The binder covers a mixed surface on a DUF4440 domain-containing protein from the Terrabacteria group. Strands expose leucines and other nonpolar side chains beside a helix carrying a proline and acidic residues, and an arginine sits on a nearby loop. The starting binder, 63 residues long, meets this surface with two helices.

Target sequence: MNNSVEEVREVLERYIKGTYTADIPMLESVFHIEARMTGYLGDQLLIGTPAPFIEDMGSQASMKEQGIPYQAEVRDVEVNGSVAKATVHETGFRGSAELVDHFHLLCENGEWKIISKTFTTIG

Starting binder: NPEEAAIRKILANIGESIEYVEALMKWAKEKGAPEAEQEQLRSELRNKEAKRARYEELLREAQ

Predicted starting complex, target first:
Amino acid sequence: MNNSVEEVREVLERYIKGTYTADIPMLESVFHIEARMTGYLGDQLLIGTPAPFIEDMGSQASMKEQGIPYQAEVRDVEVNGSVAKATVHETGFRGSAELVDHFHLLCENGEWKIISKTFTTIG
Amino acid sequence: NPEEAAIRKILANIGESIEYVEALMKWAKEKGAPEAEQEQLRSELRNKEAKRARYEELLREAQ
């Protein structure tokens, strides 16, 4: 695969690591300033930005510190010029949540950033 | 005024965070998540609600 696919994968790996360790600067670094985060927790629609998610991650001990078995996998990375999409499949989020995140990303000035996260709980 | 505007921004962010945690709590209850997970979410929500109340008071004082 080319360098751009690896760069996009690395952004999503930072998203995963930042989430697991509650590294707020790392989480903030992967999102574009105008990013949207919208999706479903069960049947409840949430429409907004990454800020509530990031604030929640930083509001208490990280999943890593708590020993929560969070795992996530980057899948289906596709890059076309300066835009990309990818999927992250998560298990053990906050203990027992399983989610799928669909990401779209942009490259600006040589930096890949998440411009959209659309998510749902599974099961 | 600038103080009032800053407090309103903080309150908006708290409100969105509360909505996020409330959705997690509803999902956790419906799926029968372990009691420890549900209690952690309830505690987190109480802390956010207390923070919101403090900033609501500060807003009233700034008006």

All structures, and all verdicts on whether binding rises, falls or holds, are computed rather than measured. Each step makes substitutions in the template, the best binder so far.

## Step 1

On the first helix, binder S17 hydrogen-bonds to target E55, and Y20 lies against target L46, F53 and D56. True or false: S17Y with Y20K changes predicted binding very little.

Result: False; it deteriorates sharply, and the template stays. No reliable bound arrangement emerges. Lysine may suit the nonpolar patch poorly, or the bulky new tyrosine may crowd the interface.

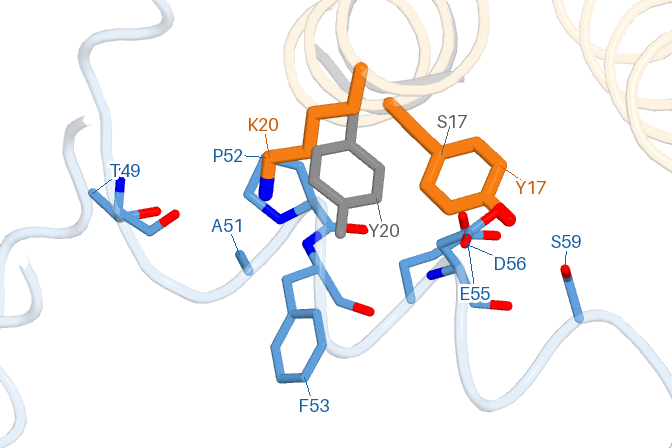
Y20K and S17Y on the template's pose near target P52, F53 and E55, with old side chains gray, new ones orange and target residues blue. Throughout, dashed lines are the polar contacts of just the one model drawn; the discussion ignores those that don't recur across predictions.

## Step 2

Binder Y20 covers target L46 and F53, and W27 rests on target L41, A97 and T121. Loop residue P34 grazes target S96, to which second-helix E37 hydrogen-bonds. Is predicted binding increased, decreased or unchanged by Y20E, W27N, P34S and E37L?

Result: Greatly decreased, and the template stays. The binder cannot be placed with confidence. Losing two aromatic rings plausibly removes much of the buried surface.

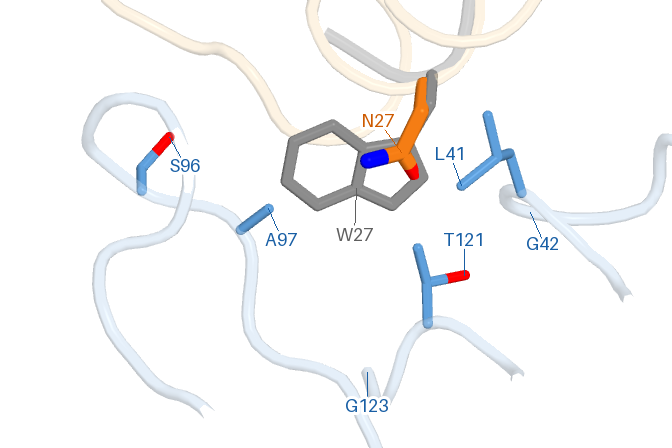
W27N on the template's pose near target L41, A97 and T121.

## Step 3

First-helix L24 touches target L41 and R94, and K26 touches target Q44. On the second helix, Q40 hydrogen-bonds to target Q60 and Q66, while the binder's own L41 grazes target R94. Should the L24I, K26R, Q40Y, L41E variant bind worse than the template?

Result: No, it is predicted to bind about the same, and is not kept. I24 preserves leucine's contacts, and R26 hydrogen-bonds to target Q44. E41 forms a salt bridge with target R94 but approaches acidic D56, while binder positions 37 and 40 lose hydrogen bonds. Gains and losses may cancel.

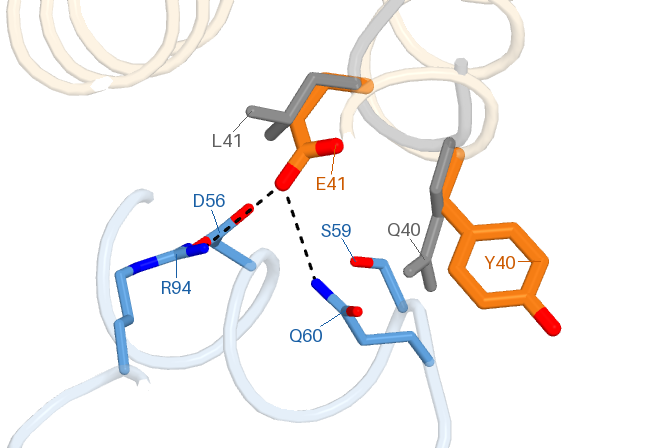
Q40Y and L41E near target D56, Q60 and R94, with the template overlaid on the new pose.

## Step 4

Binder S17 bonds to target E55, while P34 and E37 lie by target S96. Second-helix E44 bonds to target S59 and pairs with R94, close to acidic D56. True or false: S17P, P34I, E37K and E44Y leave predicted binding nearly intact.

Result: False; it drops steeply, with no dependable pose, and the template stays. Proline may distort the first helix, and tyrosine cannot replace a salt bridge, but neither effect is isolated.

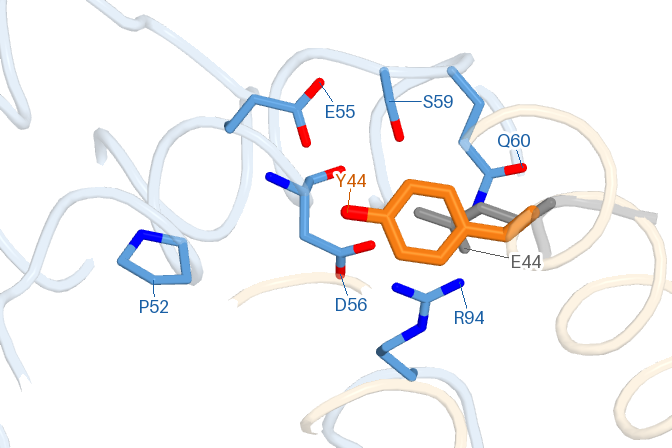
E44Y on the template's pose near target D56, S59 and R94.

## Step 5

Binder A23 nestles among target L41, Q44 and L46, one helical turn from W27 on its nonpolar patch. S17 and E44 bond to the target's helix. Classify the predicted effect of S17D, A23K, W27E and E44V on binding as increased, decreased or unchanged.

Result: Greatly decreased, so the template stays. The complex is too uncertain to assign contacts. Placing charges at the closely packed positions 23 and 27 is a likely cost.

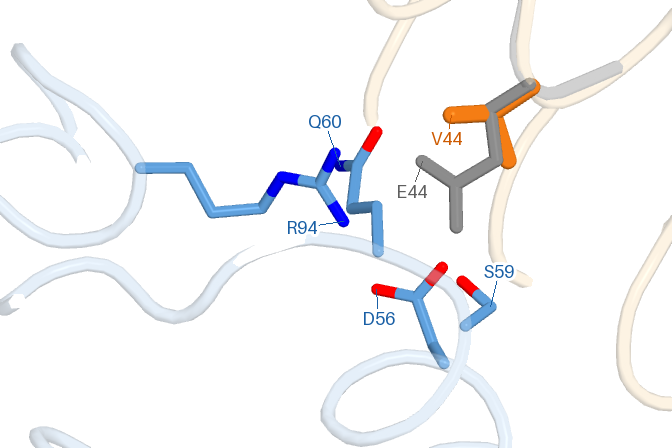
E44V on the template's pose near target D56, S59 and R94.

## Step 6

Binder E16 touches target P52, S17 bonds to E55, Y20 covers L46, F53 and D56, and K26 meets Q44. Should E16V, S17G, Y20H and K26R weaken binding?

Result: No, predicted binding is about the same, and the template stays. V16 still touches target P52, H20 keeps target L46, and R26 hydrogen-bonds to target Q44. A smaller ring apparently serves at position 20 in this combination.

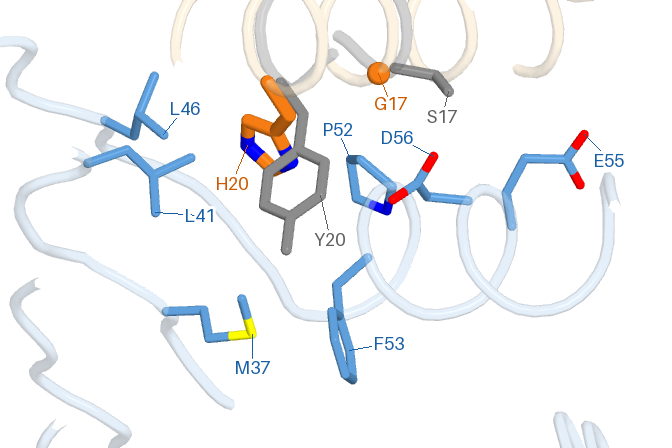
Y20H and S17G near target L46, P52, F53 and E55.

## Step 7

Binder L24 contacts target L41 and R94, while binder L41 only brushes that arginine. True or false: L24M with L41Q changes predicted binding very little.

Result: False; it improves, and this variant becomes the template. M24 keeps target L41, and Q41 has no steady partner. Binder E16 gains hydrogen bonds to target T49, while E37 loses those to target S96. Flexible methionine may let the first helix settle better, though the local contacts do not explain the gain.

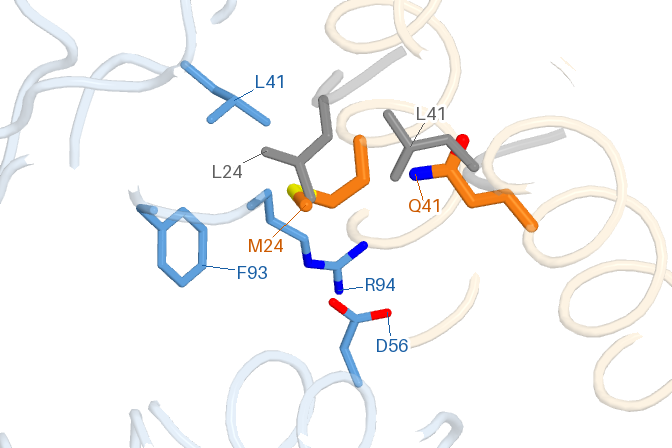
L24M and L41Q near target L41, F93 and R94.

## Step 8

Binder Y20 now lies against target L46, P52, F53 and D56, and E44 bonds to target S59. Do Y20E and E44I increase, decrease or preserve predicted binding?

Result: They decrease it greatly and are discarded. No trustworthy pose remains. Glutamate at position 20 would replace a packed ring with a negative charge near target D56, a probable penalty, although E44I may contribute.

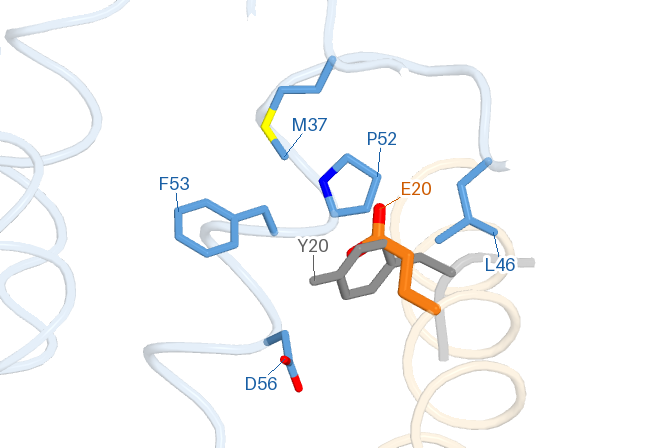
Y20E near target L46, P52, F53 and D56.

## Step 9

Binder E16 bonds to target T49 and touches P52. A23 touches target L46 and makes a backbone hydrogen bond to Q44. Should the E16A, A23S variant bind worse than the template?

Result: Yes, it is predicted to bind worse and is dropped. S23 retains alanine's contacts, but A16 keeps only target P52. The lost bonds to T49 may matter, as may a polar hydroxyl beside the target's leucine.

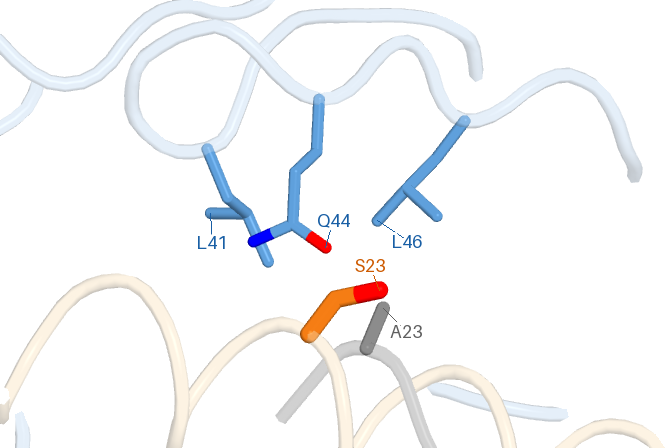
A23S near target L41, Q44 and L46.

## Step 10

Binder E16 and E44 bond to target T49 and S59 respectively, M24 touches target L41, and second-helix K48 pairs with target E55. True or false: E16R, M24L, E44D and K48L hardly alter predicted binding.

Result: False; it deteriorates, and the template stays. The binder shifts, with R16 bonding to the backbone of target I47, D44 reaching target Q60, and L24 adding target F93. These contacts apparently fail to repay the lost hydrogen bonds and salt bridge.

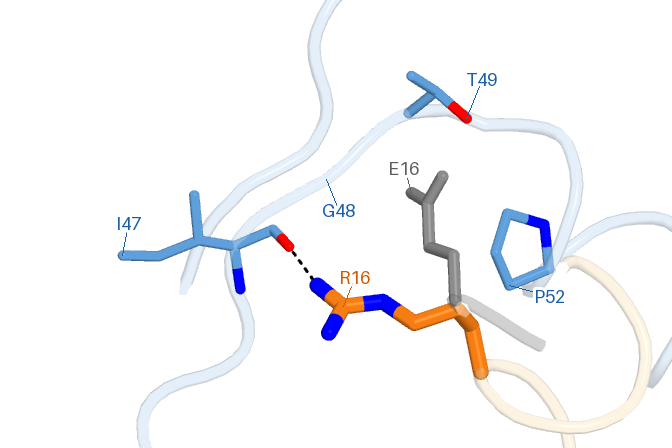
E16R near target I47, T49 and P52.

## Step 11

Binder E16 and E44 hold target T49 and S59, while E37 and Q40 only skim target R94 and Q60. Is predicted binding increased, decreased or unchanged by E16T, E37D, Q40Y and E44H?

Result: Decreased, so the template stays. In a shifted pose, D37 bonds to target S96, Y40 lies along target Q60, Q66 and R94, and H44 bonds to target D56, Q60 and R94. However, binder positions 16 and 23 lose their hydrogen bonds. The second helix seems to gain at the expense of the first.

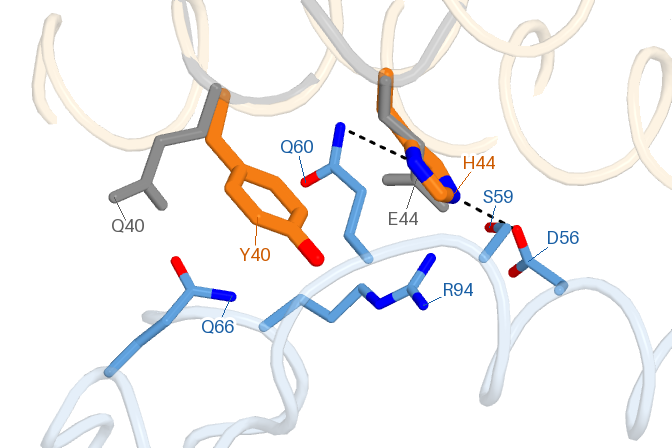
E44H and Q40Y near target D56, Q60 and R94, with the template overlaid on the new pose.

## Step 12

Binder A23 touches target L46, and both it and K26 contact target Q44. Should A23G with K26T weaken binding?

Result: Yes, predicted binding is far worse, and the pair is dropped. The binder finds no convincing placement. Glycine and threonine both favor helices less than the residues they replace, so together they may loosen this stretch.

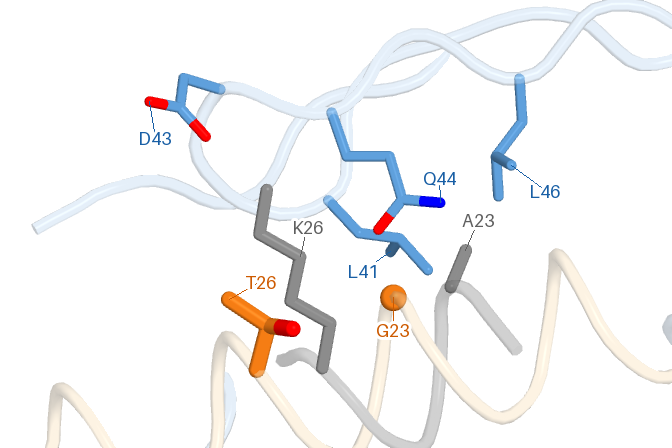
A23G and K26T near target L41, Q44 and L46.

## Step 13

On the first helix, E19 grazes target L46 and K31 hydrogen-bonds to target S96. True or false: E19L with K31E changes predicted binding very little.

Result: True, and the template stays. L19 remains at the edge of target L46, and E31 has no lasting partner. The bond to target S96 appears dispensable.

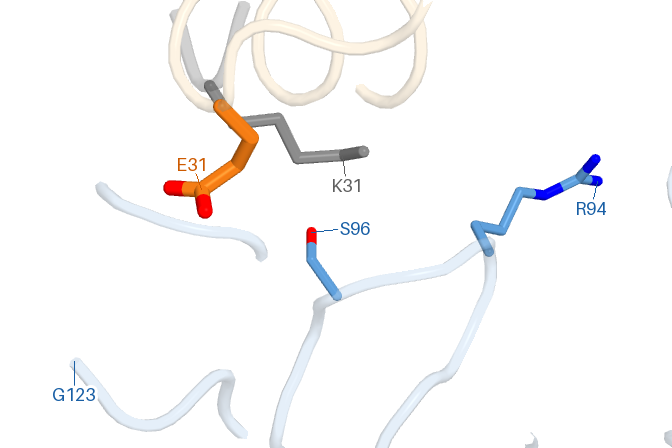
K31E near target R94, S96 and G123.

## Step 14

Binder K31 bonds to target S96, and Q40 just reaches target Q60. Classify the predicted effect of K31R with Q40G on binding as increased, decreased or unchanged.

Result: Increased, and both enter the template. R31 only brushes target R94, and G40 only brushes target Q60, so the contacts leave this gain unexplained.

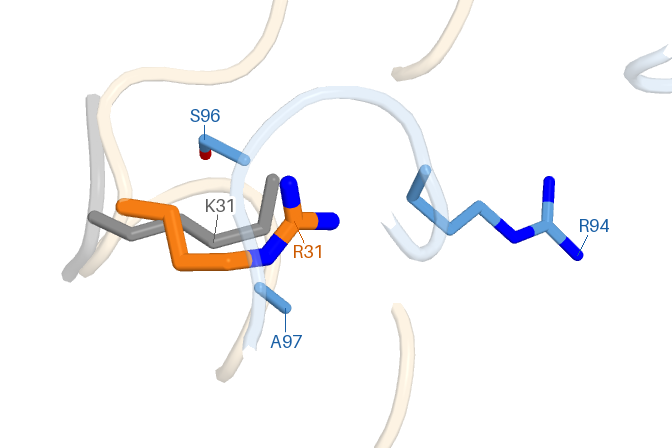
K31R near target R94, S96 and A97.

## Step 15

Binder A23 still touches target L46 and bonds through the backbone to target Q44, which K26 also meets. Should the A23G, K26A variant bind worse than the template?

Result: Yes, it is predicted to bind worse and is not kept. A26 still touches target Q44, but G23 loses the backbone bond and most of its packing. In this pose, alanine's methyl group probably helps seat the helix.

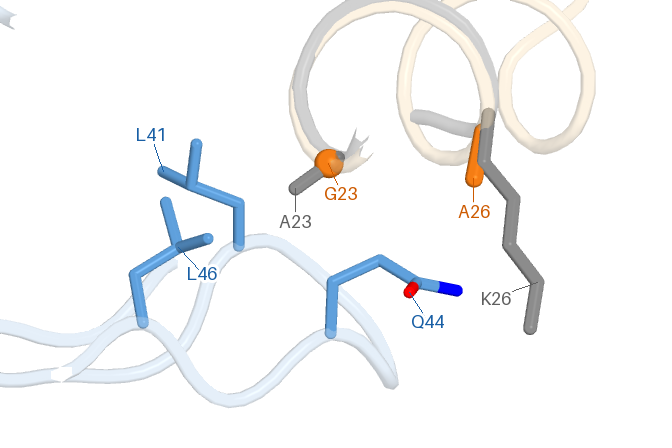
A23G and K26A near target L41, Q44 and L46.

## Step 16

Binder S17 and K48 both engage target E55, A23 contacts target Q44 and L46, and second-helix E49 has no steady partner. True or false: S17D, A23G, K48S and E49K change predicted binding very little.

Result: False; it improves, giving a new template. The binder shifts, and D17 takes over from E16 in hydrogen-bonding to target T49. Binder E16 and K9 form salt bridges with target R36 and E34 respectively, while G23, S48 and K49 make little or no contact. The new seating may explain why S17D and A23G are accommodated here despite appearing in poorer variants earlier.

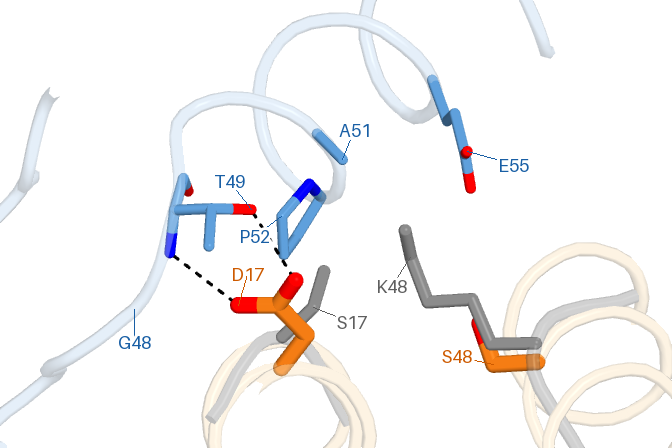
S17D and K48S near target T49, P52 and E55, with the previous template overlaid on the new pose.

## Step 17

Binder G40 grazes target S59. E44 touches target P52 and E55 and bonds to the backbone of D56, despite the nearby negative charges. Do G40S and E44K increase, decrease or preserve predicted binding?

Result: They decrease it greatly, and the template stays. S40 bonds to target S59 and K44 pairs with target D56, yet binder N13 and D17 lose contacts with target T49. Improving the local charge match may disturb the first helix's seating.

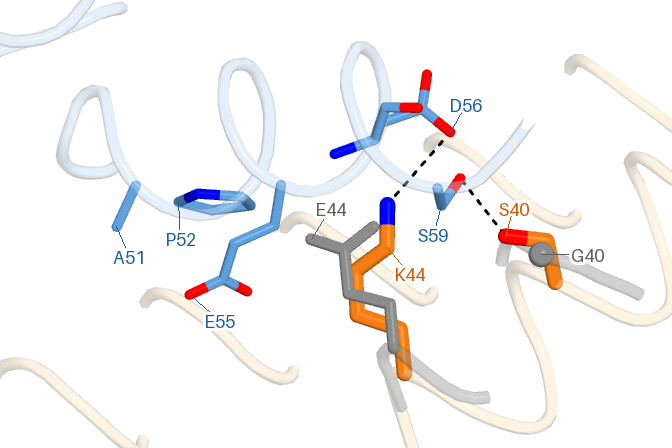
E44K and G40S near target E55, D56 and S59.

## What the predictions favor

The best design comes from step 16 and is predicted to bind far better than the start. It carries S17D, A23G, L24M, K31R, Q40G, L41Q, K48S and E49K.

Final binder: NPEEAAIRKILANIGEDIEYVEGMMKWAKERGAPEAEQEGQRSELRNSKAKRARYEELLREAQ

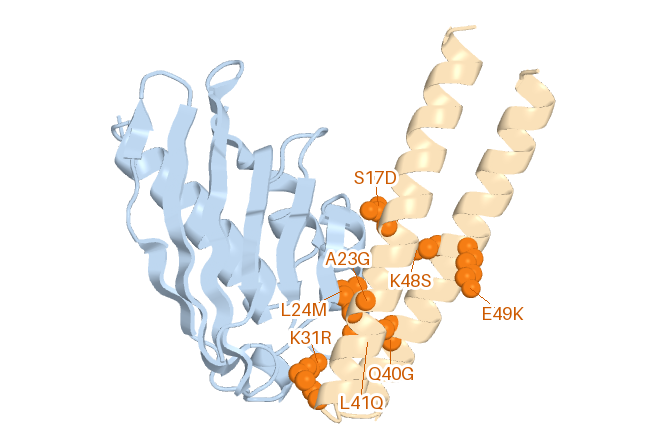
The final complex, with the target pale blue, the binder pale orange and side chains that differ from the start as orange spheres.

The predictions favor a first helix that lays aromatic rings on the target's strands: Y20 over target M37, L46 and I47, and W27 over target L41, F93, A97 and T121. Nonpolar V21 and M24 cover target P52. Polar partners appear to set the alignment, with D17 bonding to target T49, acidic E16 pairing with target R36, and basic K9 with target E34. On the second helix, E37 pairs with target R94, while Q41 and E44 hydrogen-bond to target D56.

The predictions disfavor variants with a charge at position 20, a nonaromatic polar residue at 27, proline at 17, or glycine at 23 combined with a shortened residue at 26. Every variant replacing E44 also fares worse, despite its acidic neighbors. Since substitutions always come in groups, these preferences are inferences, but they suggest avoiding new second-helix contacts that cost the first helix its hold on target T49.